Biochemist: Which surface of the target does this antibody cover?

Structural biologist: The target is an HTH arsR-type domain-containing protein, and the antibody Fv lies across its strands and the neighbouring helices and loops. All the structures and binding effects here are predictions from modelled interfaces, not measurements.

Biochemist: The target sequence is: MENDYKALTNSAELLKVLAHPVRLCIVRGLLDNGGCNVTFMQNCLDMPQSTISQHLQKLRSVGIIEGERNGLEINYRVVNNKVEKIIKALEI

The starting heavy (HC) and light (LC) variable domains are: VH: QVQLQQWGAGLLKPSETLSLTCAVYGGSIDNYRWSWIRQPPGKGLEWIGEIAPGVYENYNPSLKSRVTMSVDTSKNQFSLKVSSVTAADTAVYFCARKDLRRNGMDVWGKGTTVTVSS VL: QSVLTQPPSASGTPGQRVSISCSGSSSNIAYLFVWWYQQLPGTAPKLLIFLTKRRPSGVPDRFSGSKSGTSASLAISGLRSEDEADYYCAARDFSLRANVFGTGTKVTVL

This is the structural model for those sequences.
């Protein structure tokens, strides 16, 4: 076994952030719709905006999603091709 | 840069199956979505569908029952089939690349004219 | 019947500003991103605007996109003869689970 496990830090952090049912649901929904805003996520997930924003910040922090501001709203999309493959592999 | 070259039979009889292929040069078919779009003579653009190899397929609901898309990763190609064609399927057919960041069709083939005879 | 409706034509003289509207709904434009495609005569479409307002490299800044409510707009400032083309808006409609193109607008430079 190679001892280069420190090279796996970014991949491990990616998986750690995905390891949450709400964040998996958010990522799956963003992939299905090609993007979405926070109001839509609130309605679909039945959660407060502050809770949704915390999950979005975690997803953004590891480069899974990006936001695009249009007026008073921010539209989010998945920008990580590995995440799309992971979601498919989970069959969810 | 990435280029798309497309080909297929241009003249069909009613009830035949339309079959088109698009080859990707200067880049990999992985990590992108691949689209087909058509344009009847003198008319606007119609989205047919998109595919990401092993991950995702999505088709225009009005065409979904007759449309199949596939990817051959070993040849770096993707294909469109439209079954049971009629004169309404006469159009120029384009293939296109779509990436996740722009989420738009940023590279297009030159088009293939398909005519369905009466 | 069309999901995204555009005026069939628009015109202007060189140097003028031309705007093209794209009318949609809450299931597409009001909620998601808008793209614009330019199709010069006899050619394939080209991505002109993505994510509602962004320009690809090589697209001049005289092209701009915006949206408000259920409508989007493409503006061409400083109109030039080479801008004579068909322009299509596009969006994802989440109710149809499909990408849709607008009806198209032919821009004529007088």
């Amino acid at each position: 076994m190679e001892n280069d496990y420190k090279a796996l830090t970014n991949s491990a952090e990616l998986l750690k952030v995905l390891a949450h049912p709400v964040r998996l649901c958010i990522v799956r929904g963003l992939l299905d719709n090609g993007g979405c805003n926070v109001t839509f996520m609130q309605n679909c997930l039945d959660m407060p905006q502050s809770t949704i924003s915390q999950h979005l910040q975690k997803l953004r922090s590891v480069g899974i999603i990006e936001g695009e501001r249009n007026g008073l709203e921010i539209n989010y999309r998945v920008v990580n091709n590995k995440v799309e493959k992971i979601i498919k592999a989970l069959e969810i | 840069q990435v280029q798309l070259q497309q080909w297929g039979a241009g003249l069909l009889k009613p009830s035949e199956t339309l079959s088109l292929t698009c080859a990707v040069y200067g880049g990999s078919i992985d990590n992108y979505r691949w689209s087909w779009i058509r344009q009847p003579p003198g008319k606007g653009l119609e989205w047919i569908g998109e595919i990401a190899p092993g991950v995702y397929e999505n088709y225009n609901p009005s065409l979904k029952s007759r449309v199949t898309m596939s990817v051959d990763t070993s040849k770096n190609q993707f294909s469109l089939k439209v079954s049971s064609v009629t004169a309404a399927d006469t159009a120029v057919y384009f293939c296109a690349r779509k990436d996740l960041r722009r989420n738009g069709m940023d590279v297009w083939g030159k088009g293939t004219t398909v005519t369905v005879s009466s | 019947q069309s999901v995204l409706t555009q005026p069939p034509s628009a015109s202007g003289t060189p140097g003028q500003r031309v705007s093209i509207s794209c009318s949609g709904s809450s299931s597409n434009i009001a909620y998601l991103f808008v793209w614009w495609y330019q199709q010069l005569p006899g050619t394939a479409p080209k991505l002109l605007i993505f994510l509602t307002k962004r320009r690809p490299s090589g697209v001049p800044d005289r092209f701009s996109g915006s949206k408000s409510g259920t409508s989007a707009s493409l503006a061409i400032s400083g109109l030039r003869s080479e801008d004579e083309a068909d322009y299509y808006c596009a969006a994802r409609d989440f109710s149809l689970r499909a990408n849709v193109f607008g009806t198209g607008t032919k821009v004529t430079v007088l």

Numbering runs sequentially along each chain, without an antibody scheme, and each variant is compared with its parent, the best design so far. How is binding affected by arginine in place of LC Tyr31, in CDR-L1?

Structural biologist: It isn't, really, in the prediction. The tyrosine rests against target Phe40, whereas arginine only grazes target Asn33, Phe40 and Asn75. LC Phe94 picks up target Asn33, and HC Asn103 loses its hydrogen bond to the backbone of target Gly34. These shifts may offset each other, and the parent stays.

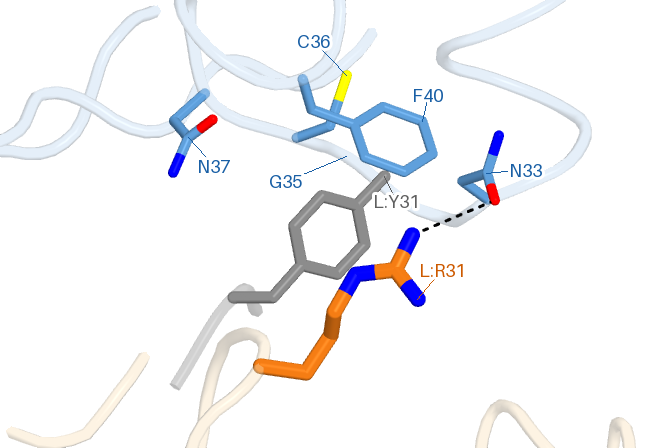
Arginine (orange) in place of LC Tyr31 (gray), with target Asn33, Asn37 and Phe40 among the residues in blue. These views use one predicted model apiece and draw its polar contacts as dashes; the description keeps to bonds found in a majority of the models.

Biochemist: Does lysine in place of LC Arg97, in CDR-L3, tend to improve or spoil binding?

Structural biologist: It seems to do neither in the model. Arginine only brushes target Asp32, and the shorter lysine has no lasting contact, so there is probably little to lose. Arginine remains.

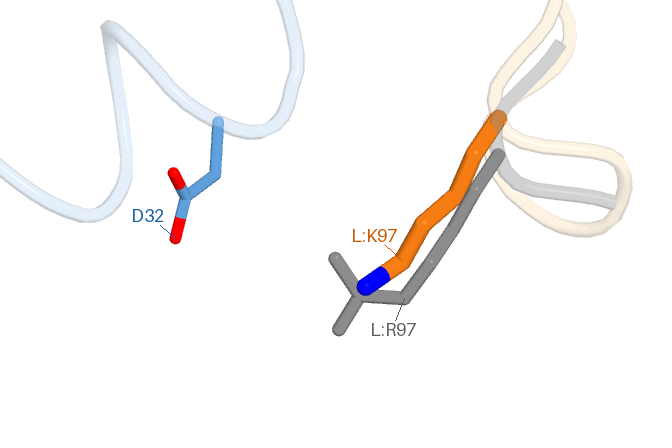
Lysine in place of LC Arg97, with target Asp32.

Biochemist: Does the variant with histidine in place of LC Phe33, in CDR-L1, bind more tightly than the parent?

Structural biologist: No, it is predicted to bind far less tightly. Phenylalanine lies against Glu68, Asn75 and Arg77 on the target's strands. The smaller, more polar histidine may fill that site poorly, but the variant cannot be placed reliably on the target, so its contacts are unknown. Phenylalanine stays.

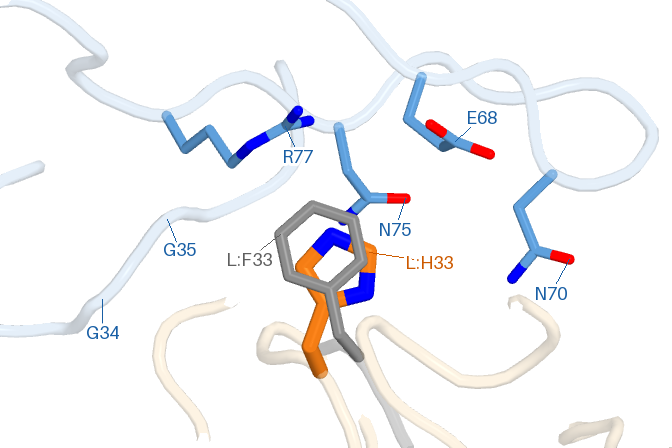
Histidine in place of LC Phe33, with target Glu68, Asn75 and Arg77.

Biochemist: Where does aspartate in place of HC Arg102, in CDR-H3, stand relative to the parent?

Structural biologist: Ahead in predicted binding, and it becomes the new parent. Neither residue holds a contact with the target, so the effect looks indirect. LC Tyr31 gains a backbone-to-backbone hydrogen bond with target Asn37 and settles against both that residue and target Thr39. Meanwhile, hydrogen bonds from HC Asn31 to target Asn81 and HC Asn103 to target Gly34 disappear, and LC Leu32 leaves target Gly35. Reversing the charge may alter how the antibody sits.

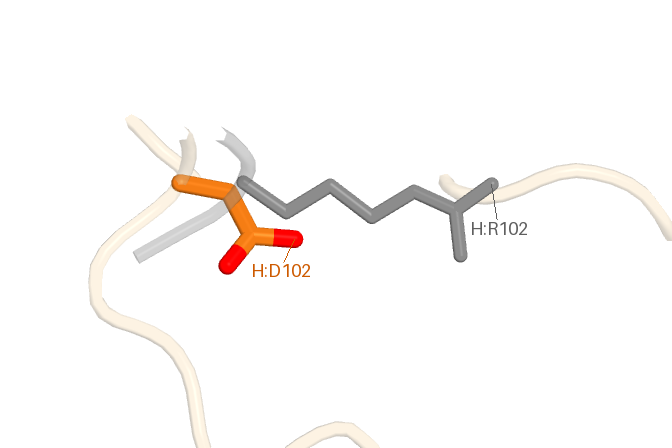
Aspartate in place of HC Arg102, with no target residue near enough to show.

Biochemist: With glutamine in place of neighbouring HC Arg101, does the antibody bind more or less avidly?

Structural biologist: Less avidly, the model suggests. Glutamine keeps the backbone hydrogen bond to target Arg77 and the packing against target Val79, even adding a hydrogen bond to that valine's backbone. Being neutral, however, it cannot reproduce arginine's salt bridge with target Glu66. That may contribute, as may the contacts lost between HC Leu100 and target Asn81 and between LC Lys67 and target Asn70. The replacement is dropped.

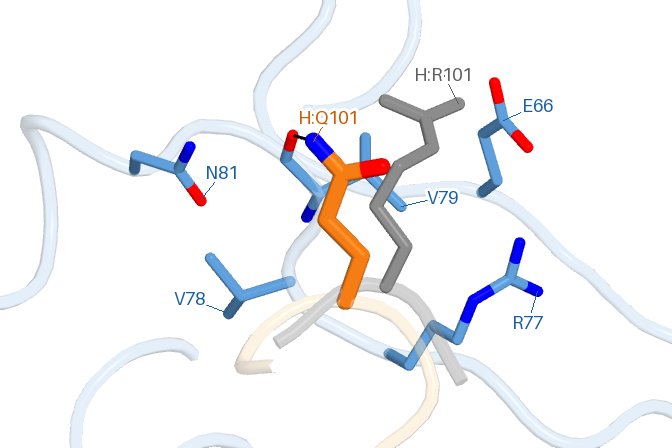
Glutamine in place of HC Arg101, with target Glu66, Arg77 and Val79.

Biochemist: How does tyrosine in place of LC Arg92, in CDR-L3, affect binding?

Structural biologist: Negatively, and the predicted loss is large. Both side chains hydrogen-bond to the backbone of target Asp32 and touch target Asn33, but only arginine forms a salt bridge with Asp32. LC Arg97 also loses the bridge it makes to that aspartate in this parent. Leaving the acid without either partner plausibly explains the drop, and arginine is kept.

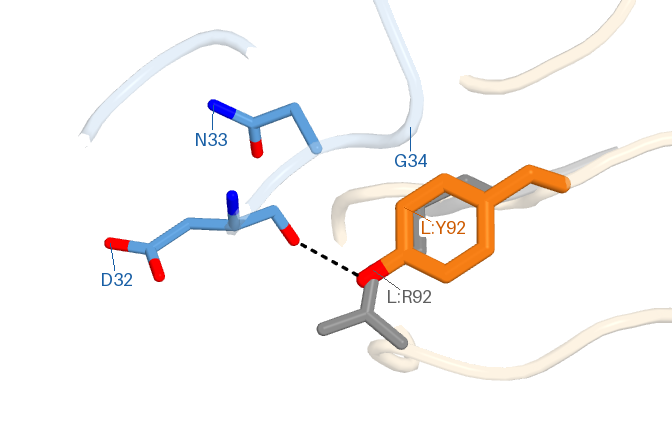
Tyrosine in place of LC Arg92, with target Asp32, Asn33 and Gly34.

Biochemist: Is serine in place of LC Phe33 likely to improve binding or spoil it?

Structural biologist: It is expected to spoil it badly. The ring spans target Gly35, Glu68, Asn75 and Arg77, while serine scarcely reaches Asn75. HC Arg101 also loses its bridge to target Glu66. A new salt bridge from LC Lys53 to target Glu68 and a hydrogen bond from HC Arg33 to the backbone of target Leu31 apparently cannot compensate. Together with histidine, this suggests that the site needs a large, nonpolar face. The parent stands.

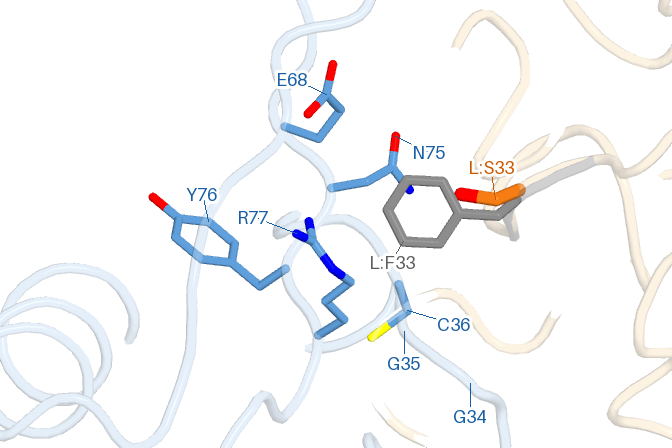
Serine in place of LC Phe33, with target Gly35, Glu68, Asn75 and Arg77.

Biochemist: Does arginine in place of LC Ala30, in CDR-L1, give tighter binding than the parent?

Structural biologist: Yes, tighter by prediction, and it is carried forward. Alanine only skims target Asn37. Arginine makes a backbone hydrogen bond to that residue and a salt bridge with target Glu73. Its long, positive side chain reaches an acid that alanine cannot, which seems to outweigh the lost bridge between LC Arg97 and target Asp32.

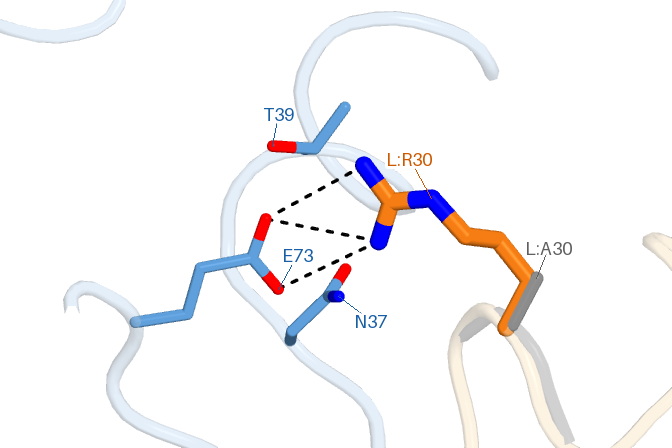
Arginine in place of LC Ala30, with target Asn37, Thr39 and Glu73.

Biochemist: Where does lysine in place of HC Arg33, in CDR-H1, stand against this new parent?

Structural biologist: Behind it in computed binding, so arginine stays. Both form a salt bridge with target Glu84. The variant even adds packing between HC Val55 and target Lys88, and a bridge from LC Arg92 to target Asp32. Arginine's broad guanidinium group may pair better with the carboxylate, but the contacts alone don't explain the loss.

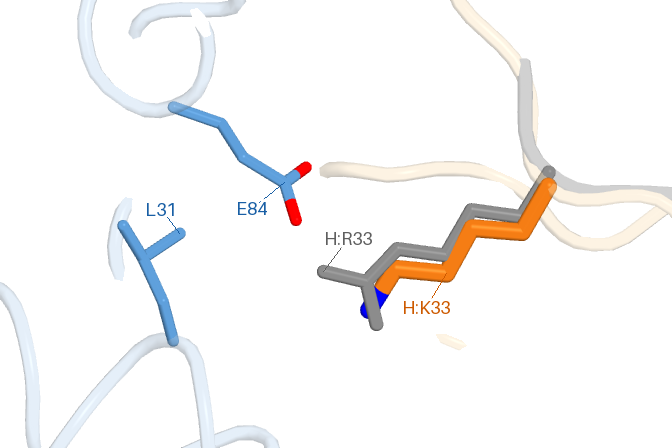
Lysine in place of HC Arg33, with target Leu31 and Glu84.

Biochemist: With leucine in place of LC Tyr31, is binding more or less avid?

Structural biologist: Far less avid, according to the model, and the replacement is discarded. Leucine preserves the backbone pairing with target Asn37 and the packing against target Asn37, Thr39 and Phe40, and adds a backbone hydrogen bond to target Asn75. Elsewhere, HC Arg33, HC Val55 and LC Arg92 gain interactions with target Leu31, Lys88 and Asp32, respectively. Nothing in those contacts accounts for the drop.

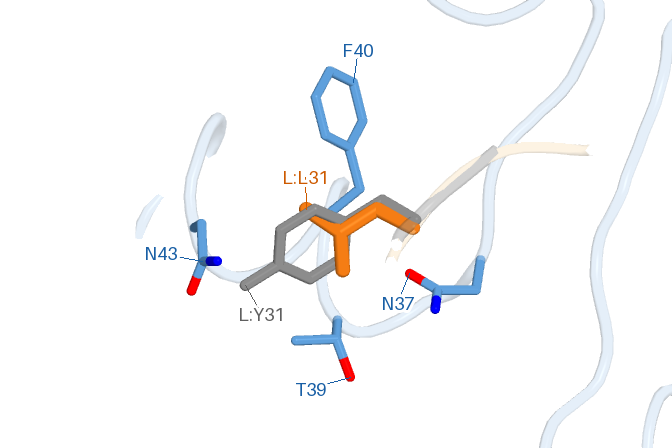
Leucine in place of LC Tyr31, with target Asn37, Thr39, Phe40 and Asn43.

Biochemist: And how is binding affected by phenylalanine in place of LC Tyr31?

Structural biologist: Hardly at all in the prediction, so tyrosine remains. Phenylalanine keeps tyrosine's contacts and adds the same bond to target Asn75 as leucine, so the hydroxyl looks dispensable. A flat group may fit here better than a branched one. Arginine also has a flat end, though its neutral result comes from the starting design, before the pairing with target Asn37 forms.

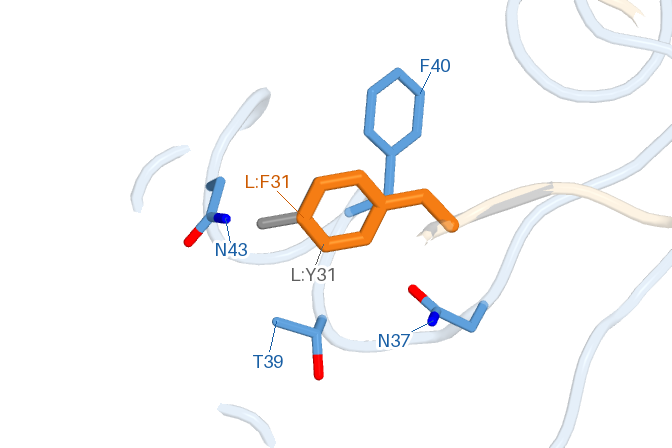
Phenylalanine in place of LC Tyr31, with target Asn37, Thr39, Phe40 and Asn43.

Biochemist: Does methionine in place of LC Leu32, also in CDR-L1, tend to help or harm binding?

Structural biologist: Neither, as modelled. Both nestle against target Asn33 and Cys36. The longer, flexible methionine also reaches target Phe40, and HC Asn103 comes against target Gly34, but the extra contact brings no clear benefit. Leucine is retained.

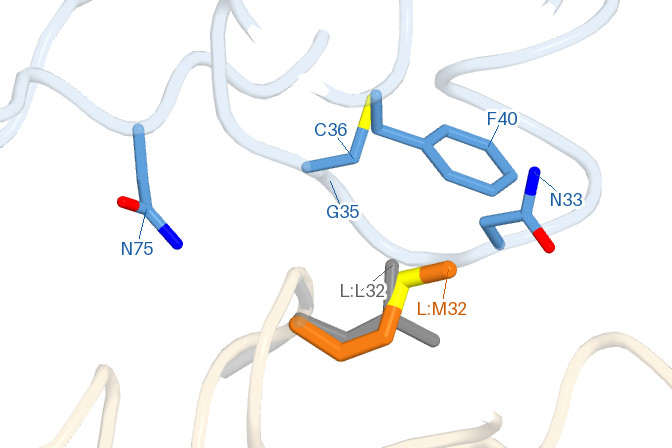
Methionine in place of LC Leu32, with target Asn33, Cys36 and Phe40.

Biochemist: Does the variant with aspartate in place of HC Arg101 hold the target more tightly?

Structural biologist: No, its predicted binding is far weaker, and the parent stays. The backbone hydrogen bond to target Arg77 and the contact with target Val79 survive, but the bridge to target Glu66 goes, and HC Leu100 leaves target Asn81. New bridges from LC Arg92 and Arg97 to target Asp32 don't rescue it. Glutamine merely removes the positive charge, whereas aspartate puts a negative one near an acid, which could explain the larger penalty.

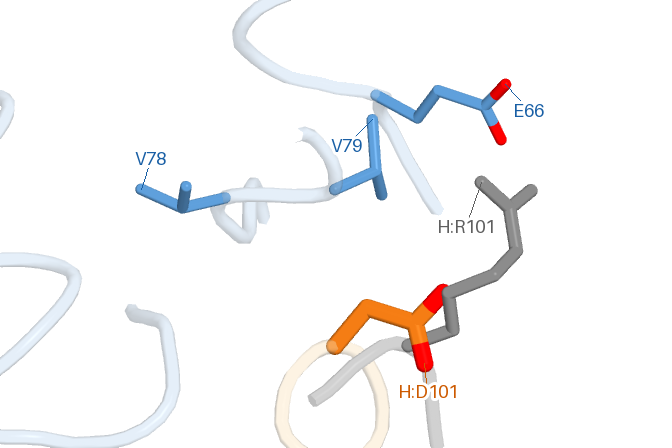
Aspartate in place of HC Arg101, with target Glu66, Val78 and Val79.

Biochemist: Where does valine in place of LC Phe94, in CDR-L3, leave the variant?

Structural biologist: Level with the parent in expected binding, so it isn't adopted. Valine still meets target Phe40, suggesting that a smaller hydrophobic group suffices. LC Arg92 and Arg97 gain salt bridges with target Asp32, while LC Arg30 loses its backbone hydrogen bond to target Asn37.

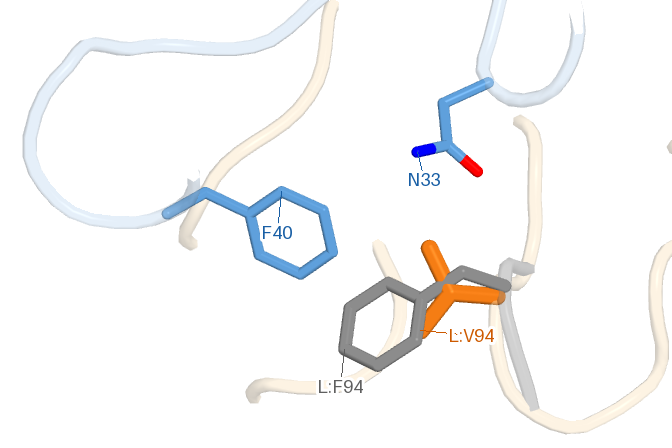
Valine in place of LC Phe94, with target Asn33 and Phe40.

Biochemist: With threonine in place of HC Leu100, in CDR-H3, does the antibody bind more or less avidly?

Structural biologist: Apparently neither; predicted binding looks unchanged. Leucine lies along target Val78 through Asn81, and threonine trades that packing for a hydrogen bond to Asn81. HC Arg101 loses its bridge to target Glu66, and LC Phe33 leaves target Arg77. The new bond may compensate, but this cautions against blaming the HC Arg101 results wholly on that bridge. Leucine stays.

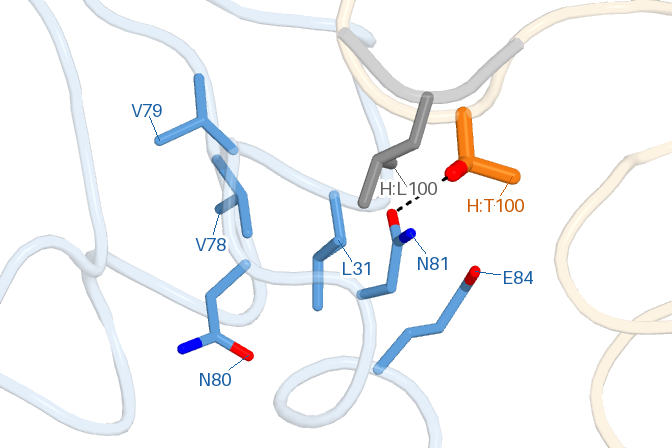
Threonine in place of HC Leu100, with target Val78, Val79, Asn80 and Asn81.

Biochemist: How does lysine in place of LC Arg97 affect binding in the current parent?

Structural biologist: Again, the model shows no real effect. Arginine is only just in reach of target Asp32, and lysine finds no consistent partner, as befits a position at the rim. The parent is unchanged.

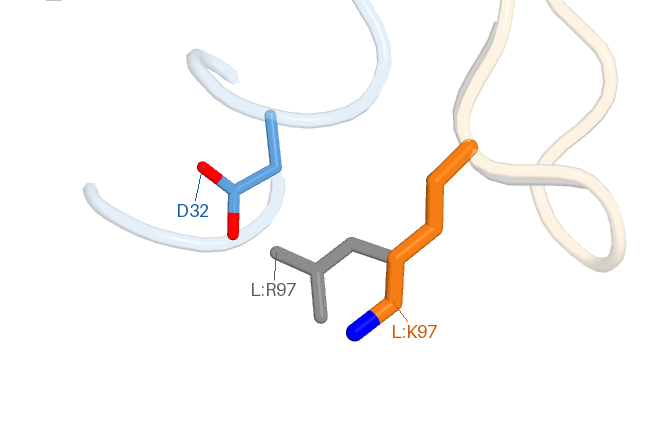
Lysine in place of LC Arg97, shown beside target Asp32.

Biochemist: Does glutamine in place of LC Lys53, in CDR-L2, improve or spoil binding?

Structural biologist: It is predicted to do neither. Both hydrogen-bond to the backbone of target Arg69, and where lysine leans on target Glu68, glutamine hydrogen-bonds to it. Donating a hydrogen bond may matter more than charge here. Lysine remains.

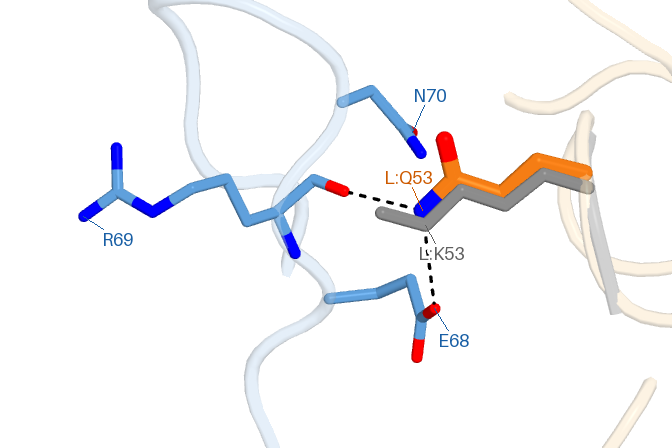
Glutamine in place of LC Lys53, with target Glu68, Arg69 and Asn70.

Biochemist: Does tryptophan in place of LC Leu51, in the same loop, make binding tighter?

Structural biologist: No, computed binding is weaker, so leucine is kept. Either residue sits against target Arg77. With tryptophan, though, HC Arg101 loses both its backbone hydrogen bond to that residue and its bridge to target Glu66, and HC Val55 parts from target Glu84. The bulky indole may push the heavy chain out of position.

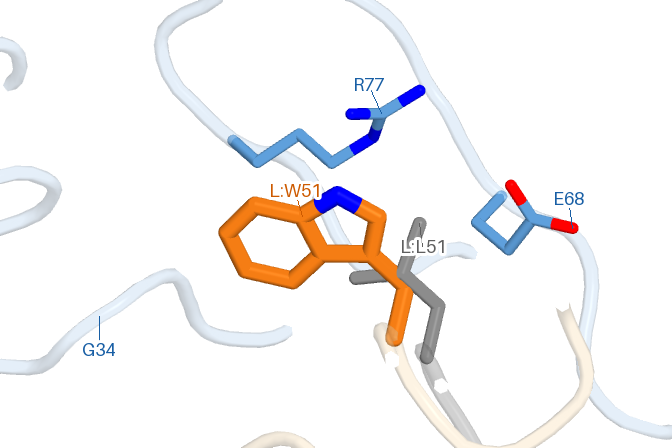
Tryptophan in place of LC Leu51, with target Gly34, Glu68 and Arg77.

Biochemist: Which design comes out best overall?

Structural biologist: The one with aspartate in place of HC Arg102 and arginine in place of LC Ala30. It is predicted to bind far better than the start, with a confidently modelled interface. Its sequence is: VH: QVQLQQWGAGLLKPSETLSLTCAVYGGSIDNYRWSWIRQPPGKGLEWIGEIAPGVYENYNPSLKSRVTMSVDTSKNQFSLKVSSVTAADTAVYFCARKDLRDNGMDVWGKGTTVTVSS VL: QSVLTQPPSASGTPGQRVSISCSGSSSNIRYLFVWWYQQLPGTAPKLLIFLTKRRPSGVPDRFSGSKSGTSASLAISGLRSEDEADYYCAARDFSLRANVFGTGTKVTVL

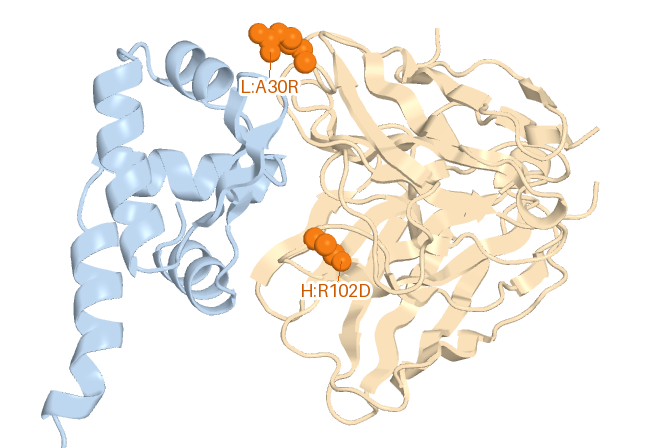
The final complex, with the target pale blue, the antibody pale orange and the side chains of HC Asp102 and LC Arg30 as orange spheres.

Biochemist: So what does this target want from a binder?

Structural biologist: The predictions favor arginines facing its acids: HC Arg33 at target Glu84, HC Arg101 at target Glu66, LC Arg92 at target Asp32 and LC Arg30 at target Glu73. At HC position 102, which has no lasting contact, they prefer aspartate. For packing, they favor LC Phe33 against the strands, tyrosine or phenylalanine at LC position 31, and the moderately sized LC Leu51 beside target Arg77. HC position 100 and LC positions 32, 53, 94 and 97 allow some latitude.

They argue against replacing those four arginines, even with lysine in the case of HC Arg33, and against a smaller, polar residue at LC position 33, leucine at LC position 31 or tryptophan's bulk at LC position 51.